Student: The target is a DUF5615 domain-containing protein: MRILLDECAPRPLKRELADYEIRTVTEMGWSGKKNGALLRLMNQEGFTVLLTTDQNLRYQQNLEQMDVAVIVLIAPSNRLADLVPLIPGVRDVLRTITSGQVVEVGAEQNVGEVER

The starting binder is a nanobody: QVQLQESGGGLVQAGGSLRLSCAASGRTFSINAMGWFRQAPGKEREFVAAIGKRYNIRYDADSVKGRFAISRDNAKNTVYLQMNSLKPEDTAVYYCAADETSPYKLEESEVDYWGQGTQVTVSS

Where do they meet?

Tutor: All structures and binding outcomes here are computed, not measured. Numbering runs sequentially along each chain, without an antibody scheme. The binder's CDR2 loop makes backbone hydrogen bonds along a target strand and loop, at Glu104, Gly106 and Gln109. Binder Arg54 and Arg58 form salt bridges with target Glu108 and Glu104, respectively. CDR3 meets a target helix at Asp92, Val93 and Thr96.

Student: What is the expected outcome of T28L?

Tutor: Binding is likely impaired relative to the start. Neither threonine nor leucine at this CDR1 position touches the target consistently, so the contacts don't explain the loss.

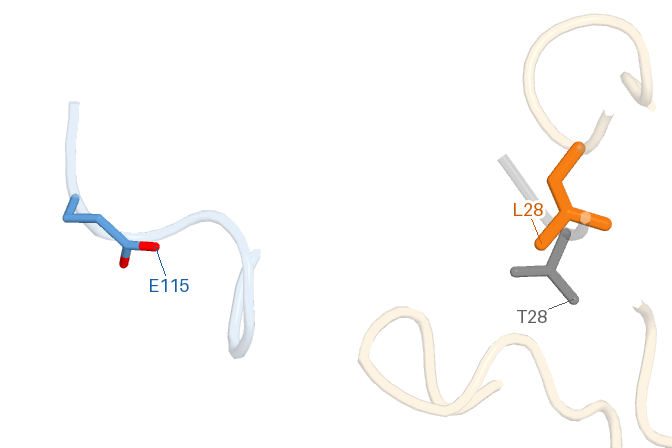
T28L with target Glu115; close-ups show old side chains in gray, new ones in orange and target residues in blue. In every panel, a dashed line is a polar contact in that particular model; some don't hold up in repeat predictions, and the text doesn't count them.

Student: Does binding get worse or better with N56Y/P103I?

Tutor: Much worse, most likely. Binder Asn56 rests against target Gln109, whereas tyrosine only grazes nearby residues. Isoleucine keeps proline's contact with target Asp92. Binder Arg54 and Tyr55 lose target Glu108, salt bridge included, which may explain the drop, though neither substitution can be singled out.

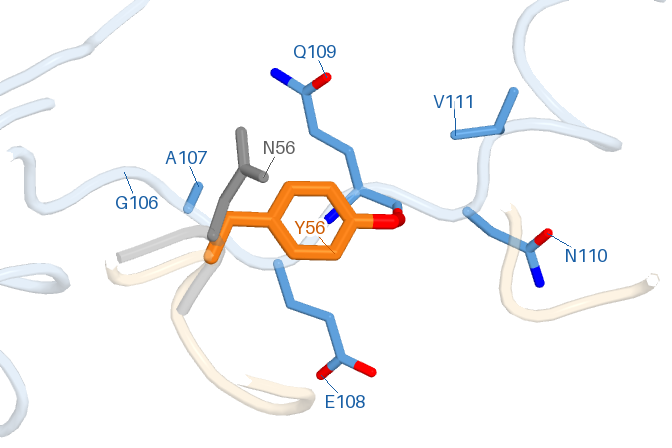
N56Y with the target loop from Gly106 to Val111.

Student: Does I57Q/E110T strengthen or weaken the complex?

Tutor: It is predicted to strengthen it greatly, and both substitutions are carried forward. In CDR2, glutamine keeps isoleucine's contacts with target Val93 and Val105, while its amide adds hydrogen bonds to target Asp92 and the Gly89 backbone. That seems to suit a greasy patch with a polar rim. Binder position 110, in CDR3, makes no lasting contact either way, but this mutant cannot separate the two effects.

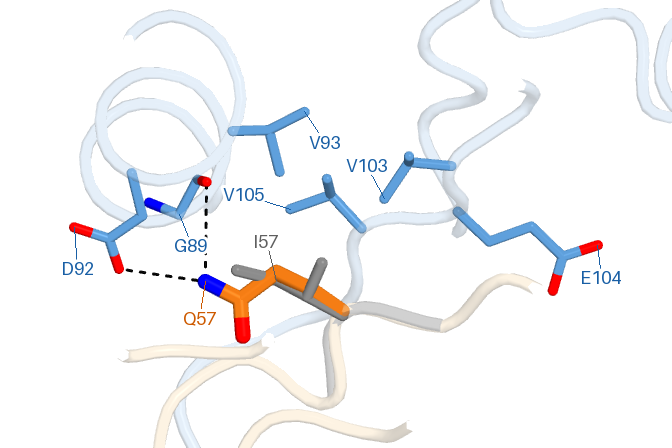
I57Q with target Gly89, Asp92, Val93 and Val105.

Student: What is the verdict on K53R/P103Q: tighter, looser or the same?

Tutor: Far looser than the best design so far, by prediction. Binder Lys53 lies against target Val111, and binder Pro103 against target Asp92. The mutant cannot be placed reliably, so its contacts are unknown. Losing proline's rigid ring might loosen CDR3, but the bulkier arginine could also matter.

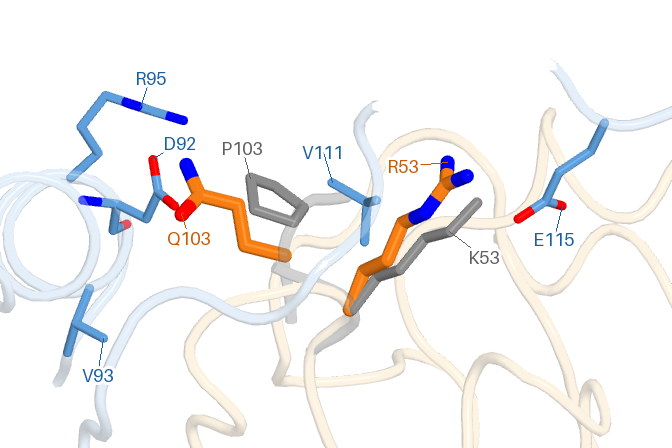
K53R/P103Q overlaid on the earlier pose, with target Asp92, Val93 and Val111.

Student: How does binding shift, if at all, with Y55F?

Tutor: Predicted binding shifts sharply downward. Binder Tyr55 nestles against target Pro88, Gly89 and Glu108 and pairs its backbone with target Gly106. Phenylalanine lacks only the hydroxyl, yet no dependable binding arrangement emerges. The hydroxyl seems important, although the contacts don't show why.

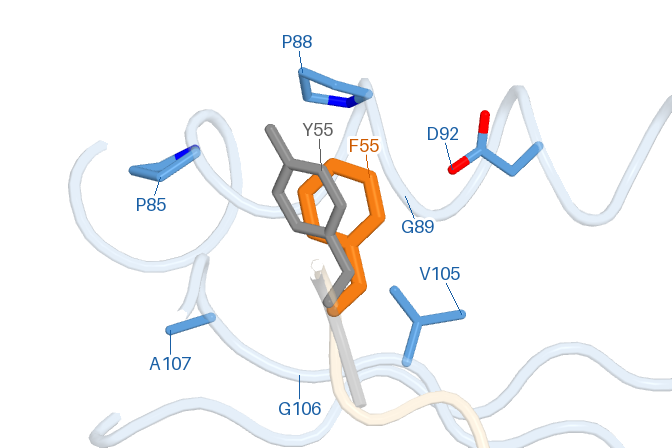
Y55F overlaid on the earlier pose, with target Pro88, Gly89 and Gly106.

Student: Is Y55G/N56D likely to strengthen binding?

Tutor: No, it probably weakens it severely, and the mutant's placement is uncertain. Glycine removes the ring lying against target Pro88 and Gly89 and frees the backbone. Aspartate replaces the asparagine touching target Gln109, bringing negative charge toward an acidic stretch. Either could hurt.

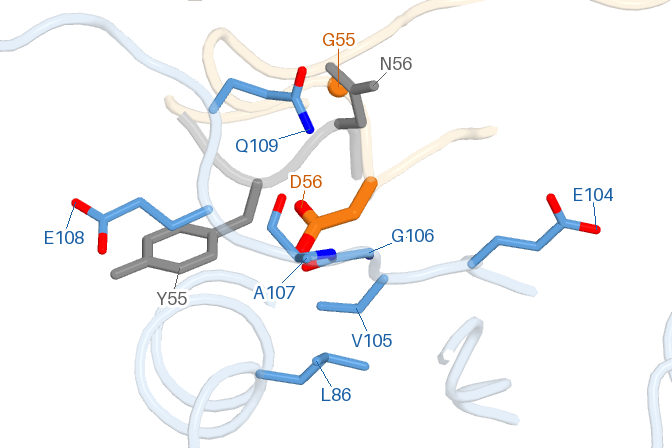
Y55G/N56D overlaid on the earlier pose, with target Glu104 through Gln109.

Student: What is expected of F29S/D99N relative to the best design so far?

Tutor: Binding is likely improved, and both substitutions stay. In CDR1, Phe29 touches target Glu115, while serine has no stable partner. Position 99 in CDR3 has none before or after. The contacts don't account for this gain.

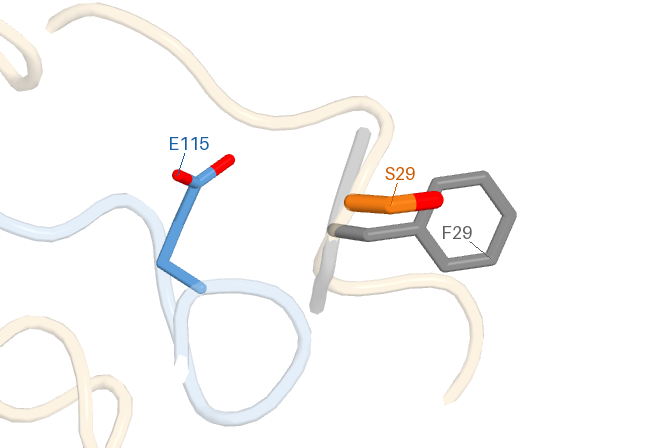
F29S with target Glu115.

Student: Is binding worse or better with Y55S/Q57K?

Tutor: Far worse, most likely, with no trustworthy model of the complex. Serine is probably too small to cover target Pro88 and Gly89 as tyrosine does. Lysine could in principle pair with target Asp92, but it replaces a hydrogen-bonding amide with a charge beside target Val93 and Val105, which may be costly.

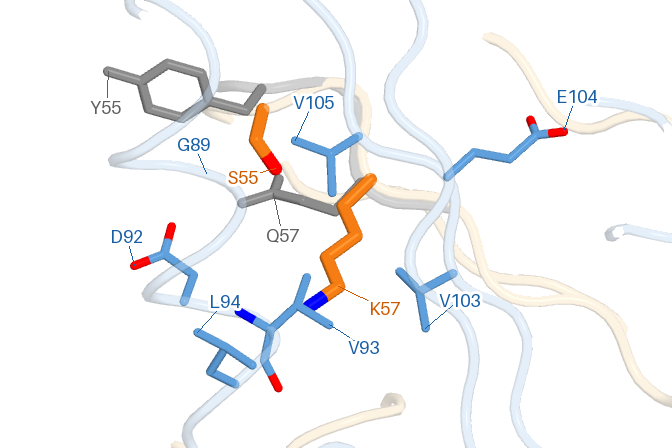
Y55S/Q57K overlaid on the earlier pose, with target Gly89, Asp92, Val93 and Val105.

Student: Does Q57I strengthen or weaken the complex?

Tutor: It weakens it greatly in the prediction. Isoleucine still touches target Gly89, Val93 and Val105, but cannot make glutamine's hydrogen bonds. Because binder Thr110 stays, this reversal isolates the value of binder Gln57, probably its ability to combine packing with polar bonds.

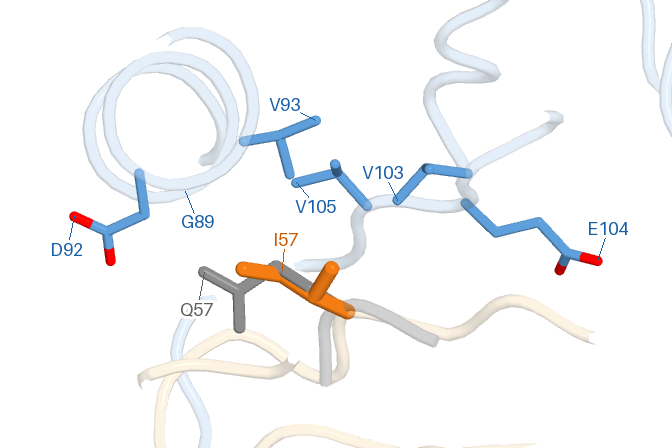
Q57I with target Gly89, Asp92, Val93 and Val105.

Student: Tighter, looser or the same with Y55Q/P103N?

Tutor: Much looser, as modelled, and no clear binding geometry appears. Flexible amides replace the tyrosine against target Pro88 and the proline against target Asp92. Losing either ring might spoil the fit.

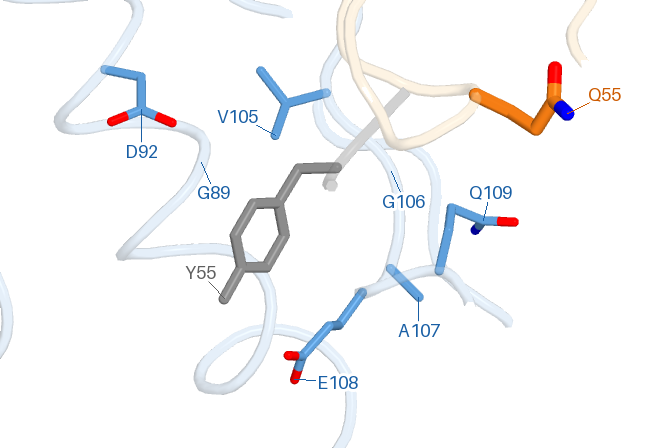
Y55Q overlaid on the earlier pose, with target Gly89, Gly106 and Glu108.

Student: Which way, if any, does K105L shift binding?

Tutor: Downward, by prediction. In CDR3, Lys105 hydrogen-bonds to the backbone of target Thr96, which leucine, with no side-chain donor, merely brushes. Binder Gln57 also loses its bond to the target Gly89 backbone, so the cost may extend to CDR2.

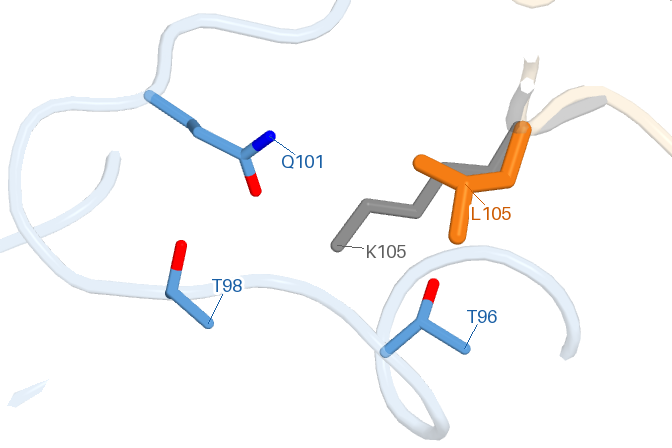
K105L with target Thr96, Thr98 and Gln101.

Student: Is Y104W likely to strengthen binding?

Tutor: Yes, likely, and it joins the best design so far. In CDR3, Tyr104 touches target Asp92, Val93 and Val103 and hydrogen-bonds to Thr96. Tryptophan keeps all that, spreads onto target Thr96, Ile97 and Gln101, and bonds to the Asp92 backbone. Its larger ring appears to fill the space between helix and strand better, outweighing the loss of binder Gln57's bond to target Asp92.

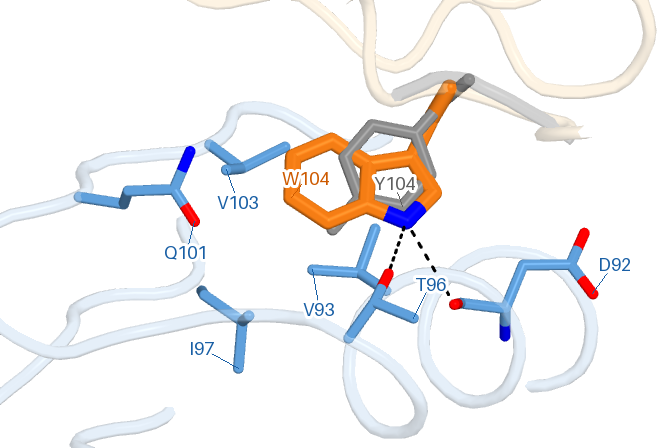
Y104W with target Asp92, Val93, Thr96, Ile97, Gln101 and Val103.

Student: What outcome is expected for W104V/K105N?

Tutor: Binding is likely much impaired. Valine reaches only target Asp92 and Val93 and lacks tryptophan's hydrogen bonds. Asparagine touches target Thr96 without lysine's backbone bond. Framework contacts also go, including binder Asp60's salt bridge to target Arg58, suggesting a wider disturbance.

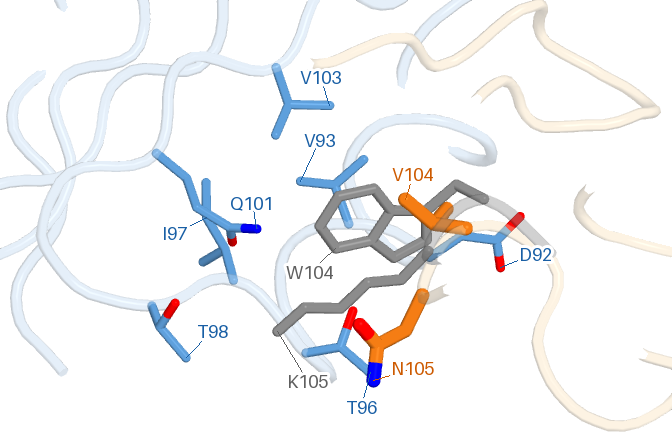
W104V/K105N with target Asp92, Val93, Thr96 and Val103.

Student: Does W104F make binding worse or better?

Tutor: Worse, most likely. Phenylalanine retains only target Val93 and Val103, and its ring has no hydrogen-bond donor. Binder Gln57 regains its bond to target Asp92, but that apparently cannot replace tryptophan's reach and polar contacts.

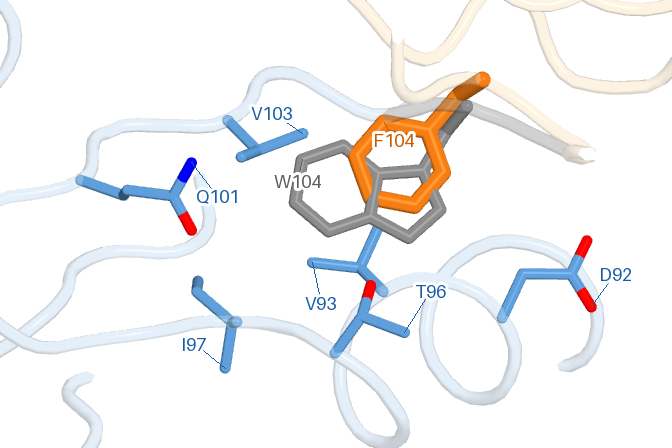
W104F with target Asp92, Val93, Thr96 and Val103.

Student: Does S29Y/S30L strengthen or weaken the complex?

Tutor: It is predicted to weaken it greatly. Both CDR1 serines skim target Glu115, and binder Ser29 also skims target Glu113. The mutant has no reliable placement. Added bulk might disturb the loop, but such faint contacts leave the cause open.

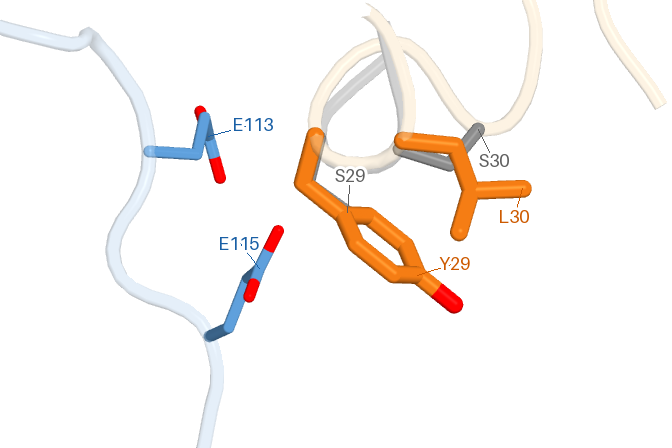
S29Y/S30L overlaid on the earlier pose, with target Glu113 and Glu115.

Student: What is the verdict on Y55W/N56Y?

Tutor: Far looser binding is expected, and the mutant's contacts are uncertain. Binder Tyr55 sits against target Pro88, Gly89 and Glu108, and binder Asn56 against target Gln109. Enlarging both may crowd the stretch where the two backbones pair.

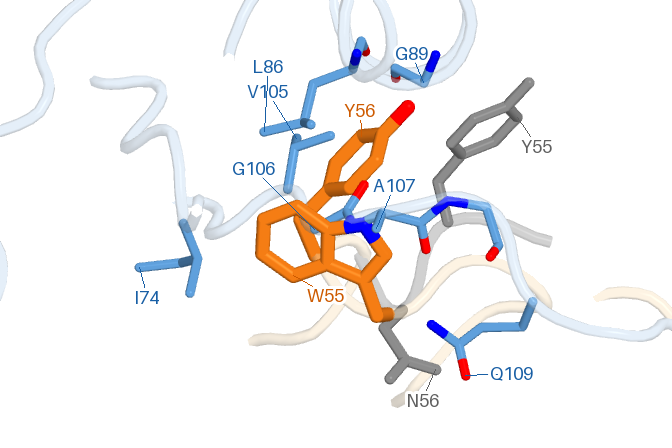
Y55W/N56Y overlaid on the earlier pose, with target Gly89 and Val105 through Gln109.

Student: Which design is best overall?

Tutor: The one carrying F29S/I57Q/D99N/Y104W/E110T, which has a confidently modelled interface and is predicted to bind far better than the start: QVQLQESGGGLVQAGGSLRLSCAASGRTSSINAMGWFRQAPGKEREFVAAIGKRYNQRYDADSVKGRFAISRDNAKNTVYLQMNSLKPEDTAVYYCAANETSPWKLEESTVDYWGQGTQVTVSS

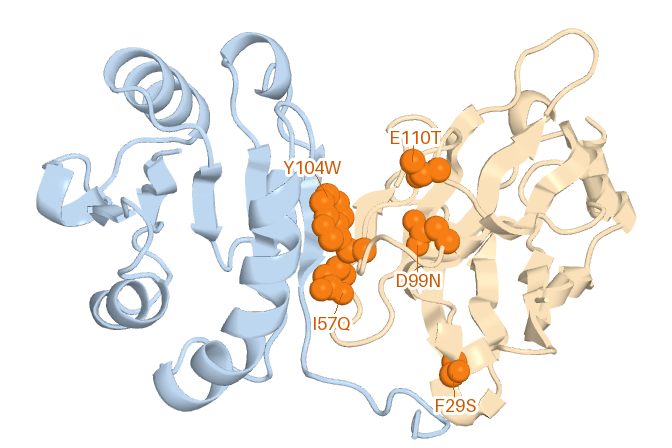
The final complex, with the target pale blue, the binder pale orange and side chains that differ from the start as orange spheres.

Student: What does this target want from a binder?

Tutor: The predictions favor side chains that both pack and hydrogen-bond. In CDR2, that means Gln57, lying on target Val93 and Val105 while bonding to the Gly89 backbone. In CDR3, it means Trp104 between the target's helix and strand, with Lys105 bonding to the target Thr96 backbone.

They also favor keeping binder Tyr55, where even phenylalanine fares badly. Binder Arg54 and Arg58 complement the target's glutamates, though neither is varied. Binder Asn56 and Pro103, and small residues at 29 and 30, look worth keeping, but that evidence comes only from paired substitutions.

The predictions disfavor purely hydrophobic replacements at binder positions 57 and 105, smaller side chains at 104, and extra bulk at 55 and 56, where CDR2 runs along the target's backbone.